# Design review: a minibinder against a winged helix-turn-helix regulator

The target is a winged helix-turn-helix transcriptional regulator from Wenzhouxiangella sp. XN201.

Target sequence: MASVSTLATNGPVDKPEPREMARHAEQASGFLKLMANPHRLMILCHLLDNELSVSGLNSHLPLSQSALSQHLAVLRNAGLVQTRREQQTVFYSLASDQVSAIMSVLYQEFCQP

Starting binder: SEEEFERILEALALALAYYRAEKERGEASKEDLEKYLRKGVKAAREAKNGSPEEIFKIFFKKV

Predicted structure:
Amino acid sequence: MASVSTLATNGPVDKPEPREMARHAEQASGFLKLMANPHRLMILCHLLDNELSVSGLNSHLPLSQSALSQHLAVLRNAGLVQTRREQQTVFYSLASDQVSAIMSVLYQEFCQP
Amino acid sequence: SEEEFERILEALALALAYYRAEKERGEASKEDLEKYLRKGVKAAREAKNGSPEEIFKIFFKKV
Repeated sequence: MASVSTLATNGPVDKPEPREMARHAEQASGFLKLMANPHRLMILCHLLDNELSVSGLNSHLPLSQSALSQHLAVLRNAGLVQTRREQQTVFYSLASDQVSAIMSVLYQEFCQP
Repeated sequence: SEEEFERILEALALALAYYRAEKERGEASKEDLEKYLRKGVKAAREAKNGSPEEIFKIFFKKV
């Protein structure tokens, strides 16, 4: 029988939490799939340490506004970006510190000019 | 390369999952997240075949 309920001593040398890892791994895999799109990756890179409206993002990206809006909807529904409304303008930003940390590492590896 | 990018994304997903599990146990803080992510990148680059199992094995030796 598999050691599904393994204690904190699962693994060779550390104390992984296999049940907790499995739950979080599924969620993290979802982020992986969504970030593997070039346009969505570029959107996320522009939101690193930043907050931009749709028009602000569109000025940086070779996308129609409708294509950009579709990508933003995918990202928001997946919990990668969040919105804040100021008057009649909607601003997008990375949804959490965890997303920001991931994008910071990816930016250093792939997004630098 | 696209293949390297996918490996790194998978390693970052693993590192994030590890961070979240450790955070729930009270064993990690926000400062640890970047360290785990960078160890994930190293694991992805060290993996010869880039399989999830190989990356997983290498990553856990680093944490």

All structures and binding effects here are computed, and would need experiments to confirm them.

Design 1. With F5M, L12D and A17Y, the binder is predicted to bind far worse than the starting design, which remains the reference. No reliable complex emerges. In the reference, the binder's first helix sets Phe5 against target Ala36, Leu41 and Phe110, Leu12 against target Leu106, and Ala17 against target His24 and Ala25. A charge beside Leu106 and extra bulk at position 17 are both plausible causes.

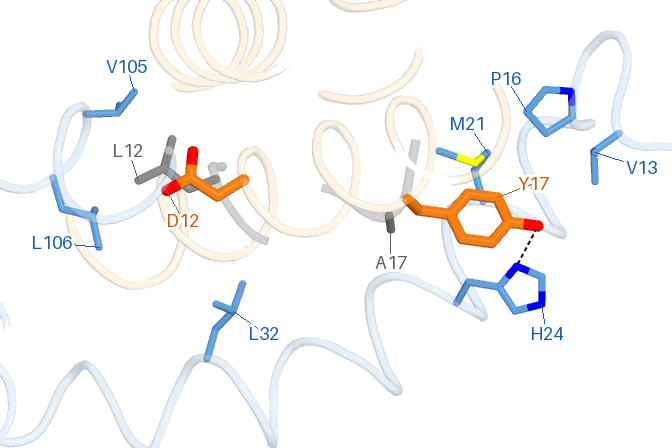
A17Y and L12D near target Met21, His24 and Leu106, with old side chains gray, new ones orange and target residues blue. Here and below, any dashes link polar atoms that lie close in one sampled model; some don't hold up in repeat predictions, and the text doesn't count them.

Design 2. R20W and R45K leave predicted binding about the same, and neither is kept. Like the arginine, binder Trp20 touches target His24 and hydrogen-bonds to Gln98, but its broad ring also covers Gln27 and Ala28. Binder Lys45 preserves the salt bridge to target Glu109, while binder Tyr19 loses contact with target Gln98.

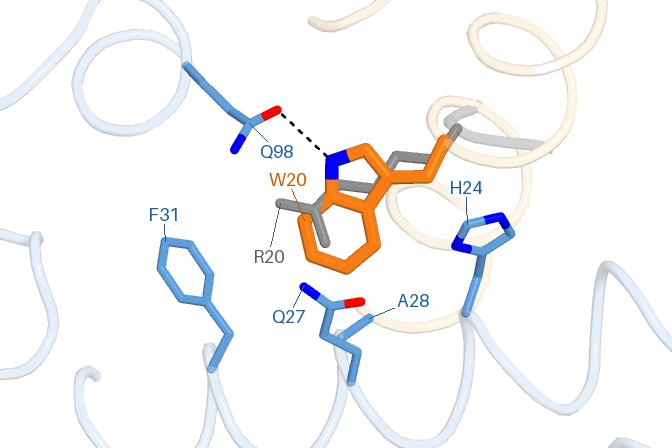
R20W beside target His24, Gln27, Ala28 and Gln98.

Design 3. After E24V and L37A, the modelled interface is about as good as before, so the reference stands. Binder position 24 gives up a salt bridge to target Arg23 and a hydrogen bond to His24, but escapes the like charge of Glu20. On the second helix, binder Ala37 reaches only target Val105, where leucine also met Ala101 and Ile102. Relief of repulsion may offset these losses.

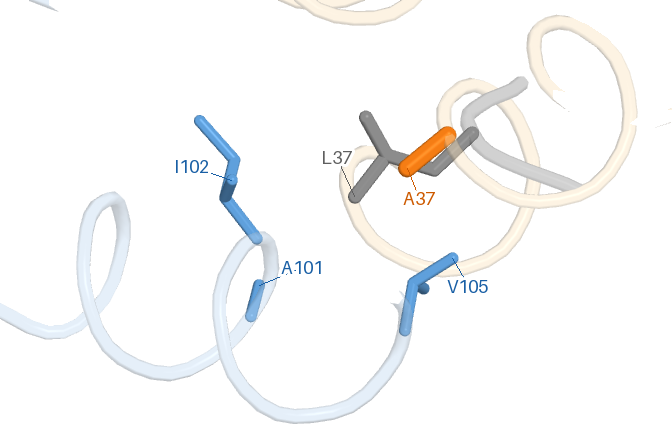
L37A facing target Ala101, Ile102 and Val105.

Design 4. Y18Q, E24N and L37I make binding far less likely, by the model, and are discarded. There is no dependable pose to inspect. Since positions 24 and 37 tolerated substitution in design 3, suspicion falls on removing binder Tyr18's ring from target Met21, although branched isoleucine could also fit poorly at 37.

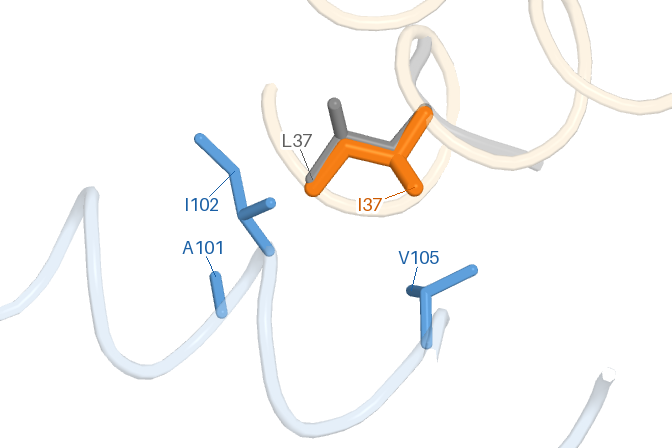
L37I with target Ala101, Ile102 and Val105.

Design 5. Combining F5V, E10K and L33I gives a design that is inferior by the score and is dropped. Binder Val5 retains target Phe110 but no longer reaches Ala36 or Leu41. Binder Ile33 keeps leucine's contacts with target Gln98 and Ala101, and position 10 has no lasting contact either way. An underfilled hydrophobic patch at position 5 is the likeliest explanation.

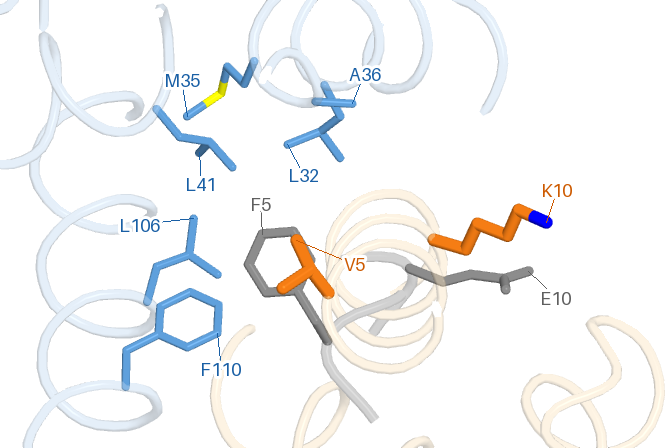
F5V and E10K near target Leu32, Ala36, Leu41 and Phe110.

Design 6. I8V, F56Y and F60M are predicted to bind better, and all three enter the new reference. Binder Val8 still rests on target Phe110, and position 56 still only grazes target Met21. The clearest change is on the third helix, where binder Met60 trades phenylalanine's packing against target Pro16 and Met21 for a backbone hydrogen bond to Lys15. A flexible side chain may let this loop settle closer, but no swap is isolated.

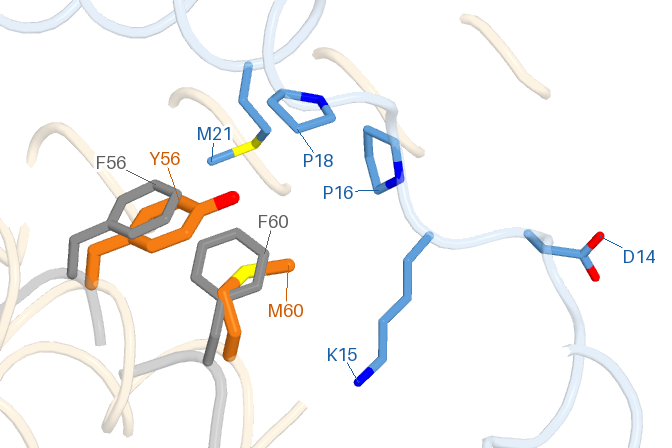
F60M and F56Y beside target Lys15, Pro16 and Met21.

Design 7. E22N, L37V and R38N make little difference to predicted binding and are not adopted. Binder Asn22 stays against target Pro16. Binder Val37 keeps only target Val105, and Asn38 loses arginine's hydrogen bond to target Gln108. These second-helix contacts seem dispensable, unless a new hydrogen bond from binder Arg25 to the backbone of target Lys15 compensates.

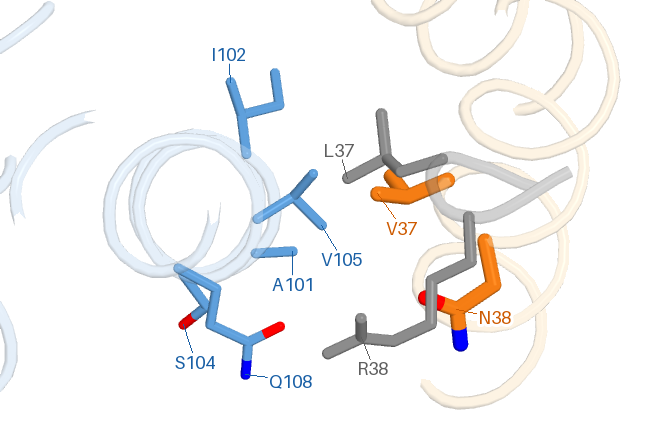
L37V and R38N along target Ala101, Ile102, Val105 and Gln108.

Design 8. With F5M, L12V and R20Y, the design is level with the reference by the score, and is set aside. Binder Met5 spans target Ala36, Leu41 and Phe110, so a long nonpolar chain can apparently replace the ring. Binder Val12 shifts from target Leu106 to Leu32, and Tyr20 retains target His24 and the hydrogen bond to Gln98. This makes F5M an unlikely culprit in design 1.

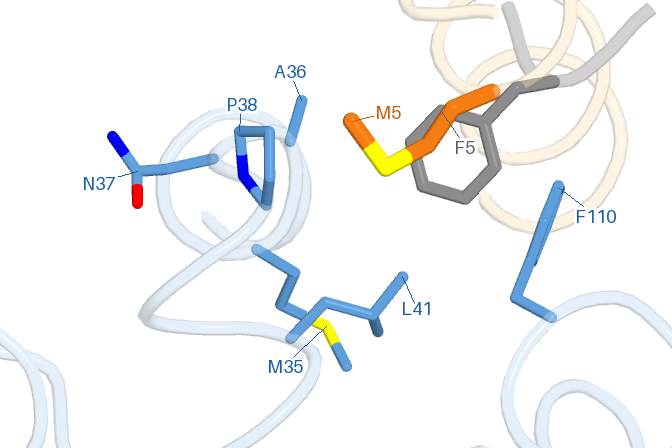
F5M among target Ala36, Leu41 and Phe110.

Design 9. The swaps F5Y and A17Y cause the modelled interface to deteriorate, and both are dropped. Binder Tyr5 keeps its hydrophobic partners and adds a hydrogen bond to the backbone of target Met35. Binder Tyr17 exchanges target Ala25 for Met21, while its neighbours lose contacts: Leu16 with target Ala28, Tyr18 with Met21, and Arg20 with His24. That pattern suggests the bulky ring at 17 wedges the helices apart.

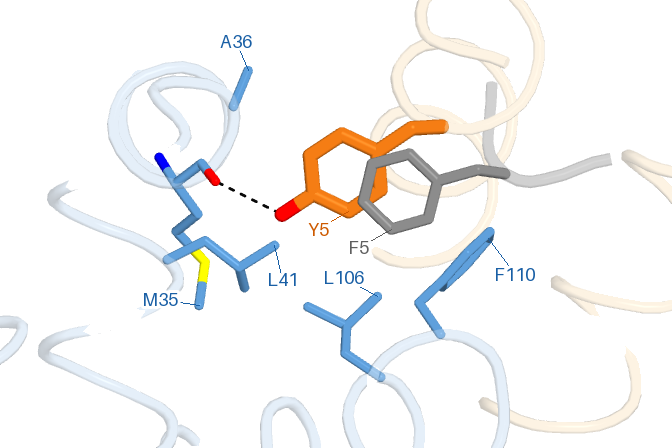
F5Y beside target Met35, Ala36, Leu41 and Phe110.

Design 10. A13G, E22D and L37E are predicted to bind far worse, leaving the reference unchanged. The model cannot place this binder with confidence. Glycine removes the methyl group that met target Ala28 and Leu32 and can destabilize a helix, while aspartate shortens the side chain facing target Pro16. Glutamate brings a charge to nonpolar target Ala101, Ile102 and Val105, which may be harder to tolerate than the smaller residues tried there.

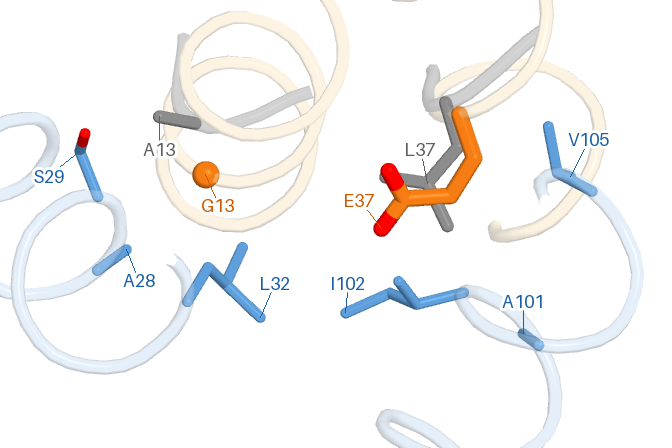
L37E and A13G with target Ala28, Leu32, Ala101, Ile102 and Val105.

Design 11. L9I, E22M and K35R leave the binder about equally likely to bind, by the model, and none is retained. Binder Ile9 holds target Leu106 but loses Ala36. Binder Met22 adds target Asp14 to the Pro16 contact, and position 35 stays clear of the target. These small shifts yield no evident net gain.

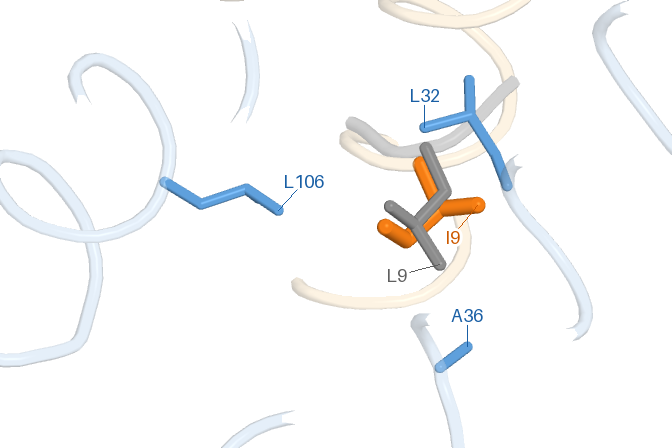
L9I near target Leu32, Ala36 and Leu106.

Design 12. Pairing L9I with R20W, the modelled interface improves, and this becomes the reference. Binder Ile9 now meets target Leu32 and Ala36 in place of Ala36 and Leu106, and binder Leu12 also gains Leu32. Binder Trp20 lies across target His24, Gln27, Ala28 and Gln98, with its ring NH able to supply the hydrogen bond to Gln98. Both swaps appeared earlier in neutral designs, so the benefit may depend on their combination or background.

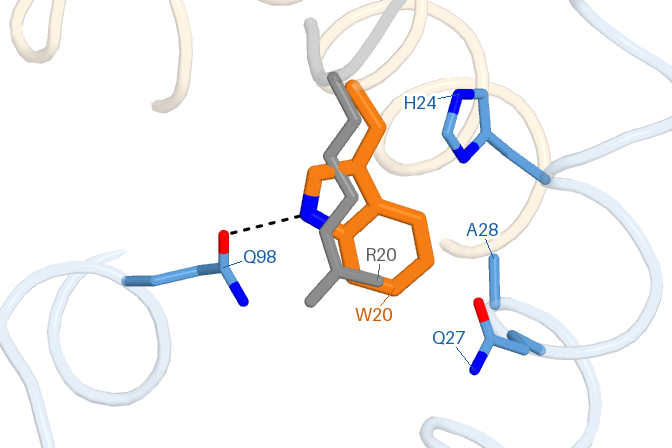
R20W against target His24, Gln27, Ala28 and Gln98.

Design 13. With V8G, R45G and M60F, the design is far inferior by the score and goes no further. Its pose is too uncertain to read. The glycines remove binder Val8's contact with target Phe110 and Arg45's salt bridge to target Glu109, and may loosen both helices. They are more suspect than binder Phe60, which the starting design accommodated.

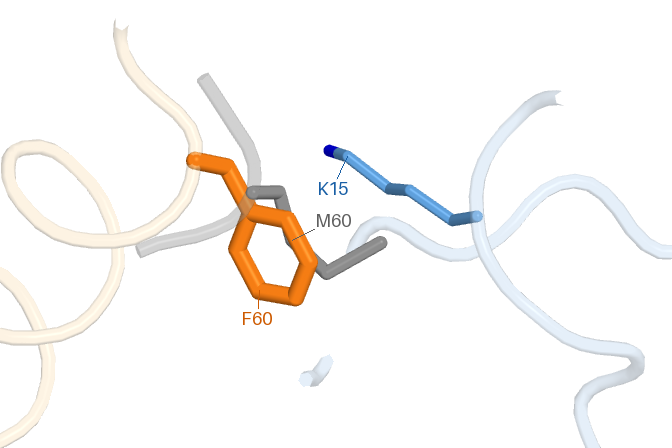
M60F next to target Lys15.

Design 14. V8I, W20L and E22M barely move predicted binding, so the reference holds. Binder Ile8 and Met22 keep target Phe110 and Pro16, respectively. Binder Leu20 touches only target His24, losing tryptophan's wider coverage and hydrogen bond. A new salt bridge from binder Arg25 to target Glu20 may compensate, but tryptophan does not appear essential.

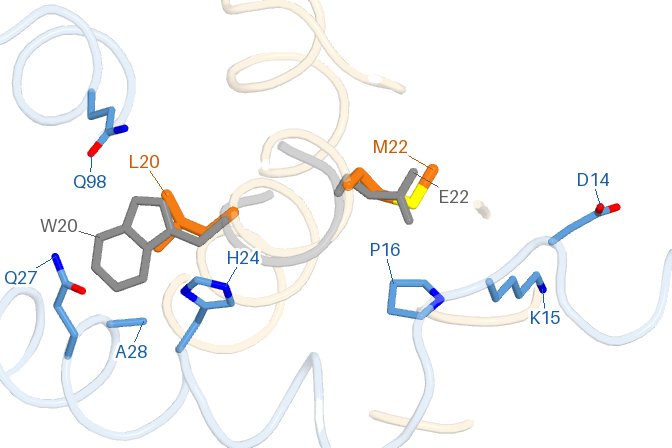
W20L and E22M near target Pro16, His24, Gln27, Ala28 and Gln98.

Design 15. Y18H, E22D and K30Q leave the binder far less likely to bind, by the model, and are discarded. Binder His18 keeps target Met21, but both it and Asp22 lose target Pro16. Binder Gln30 cannot form lysine's salt bridge to target Asp97. Contacts also fall away at binder positions 9, 12 and 13, suggesting that the first helix shifts when these outer supports weaken together.

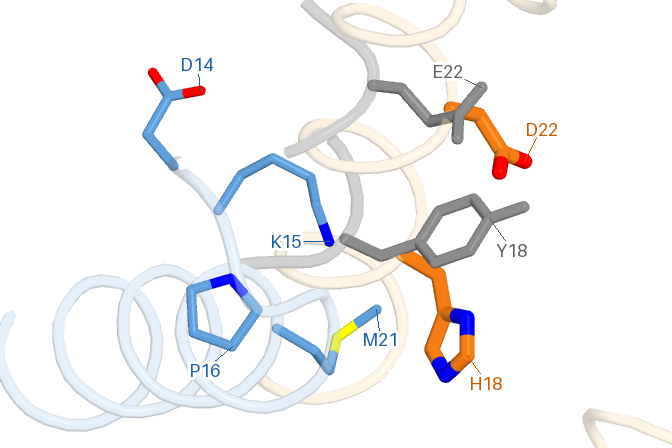
Y18H and E22D beside target Pro16 and Met21.

Design 16. A13T and E22M are predicted to bind about as well as the reference and are not carried forward. Binder Thr13 keeps target Ala28 and Ser29, although it, Ile9 and Leu12 all lose target Leu32. Binder Met22 remains on target Pro16, and Arg25 again pairs with target Glu20. There appears to be room for a small branched residue at 13.

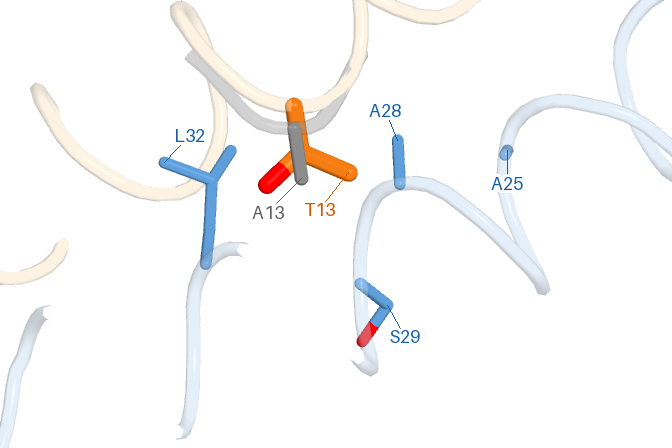
A13T facing target Ala28, Ser29 and Leu32.

Design 17. Under W20H, R25K and R45D, the modelled interface deteriorates sharply, and the reference is retained. Binder His20 keeps target His24 and the hydrogen bond to Gln98 but covers less surface. Binder Lys25 loses arginine's hydrogen bond to the backbone of target Val13 and its packing on Lys15, Pro16 and Glu20. Binder Asp45 replaces the salt bridge to target Glu109 with a like charge. As design 14 tolerated leucine at 20, the other two swaps are likelier causes.

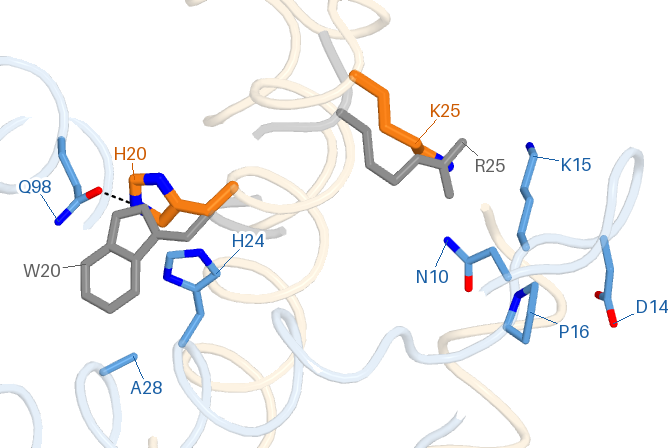
W20H and R25K with target Lys15, Pro16, His24 and Gln98.

Design 18. With A13T, E34L and R45K, the binder is predicted to bind better, and all three are kept. Binder Thr13 again meets target Ala28 and Ser29, and Lys45 maintains the salt bridge to target Glu109. Binder Leu34 only brushes target Ala101, Ser104 and Val105, while Arg38 loses its hydrogen bond to target Gln108. The contacts do not explain the gain. E34L, the only previously untried swap, may help by removing charge from a largely nonpolar edge, but it is not tested alone.

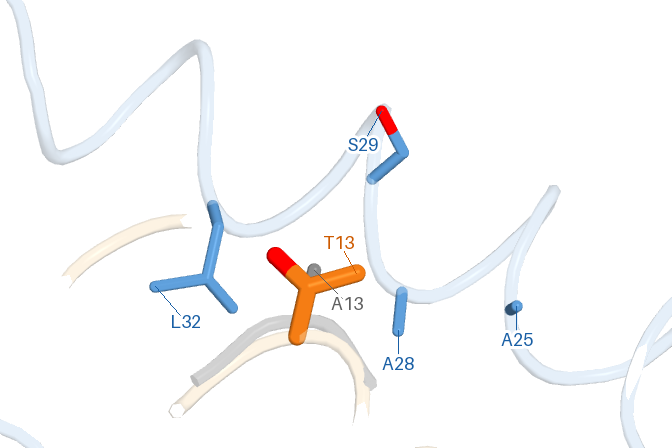
A13T alongside target Ala25, Ala28, Ser29 and Leu32.

Design 18 is the best overall. It carries I8V, L9I, A13T, R20W, E34L, R45K, F56Y and F60M, has a confidently modelled interface, and is predicted to bind far better than the start.

Final binder: SEEEFERVIEALTLALAYYWAEKERGEASKEDLLKYLRKGVKAAKEAKNGSPEEIYKIFMKKV

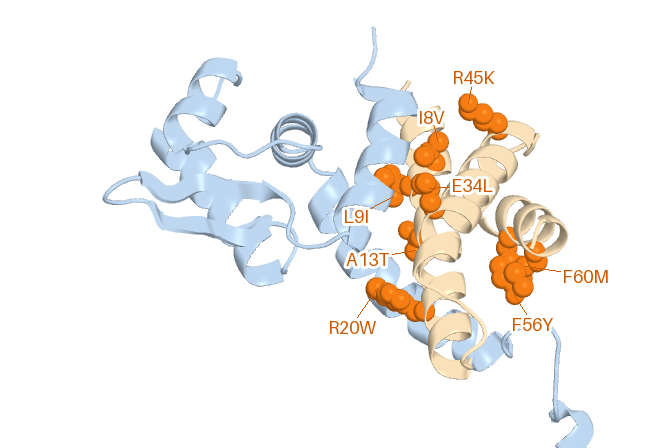
The final complex, with the target pale blue, the binder pale orange and side chains that differ from the start as orange spheres.

For this target, the predictions favor a largely nonpolar face on the binder's first helix. Position 5 suits a large side chain, phenylalanine or methionine, against target Ala36, Leu41 and Phe110. Aliphatic residues at 8, 9, 12 and 16 cover target Phe110, Leu32, Leu106 and Phe31. Positions 13 and 17 do best small, with alanine or threonine at 13 and alanine at 17. Tryptophan at 20 gives broad coverage between target His24 and Gln98, though other residues are tolerated.

Near the target's N-terminal loop, the model favors binder Tyr18 against target Pro16 and Met21, with binder Arg25 and Met60 beside target Lys15. The second helix suits nonpolar residues at 33, 37 and possibly 34, flanked by positive charges at 30 and 45 for target Asp97 and Glu109.

The predictions disfavor designs with acidic residues at binder positions 12, 22 (as aspartate), 37 or 45, glycine in the contacting helices, a small residue at 5, a bulky one at 17, or loss of the tyrosine at 18. Each of these preferences is inferred from swaps made in combination.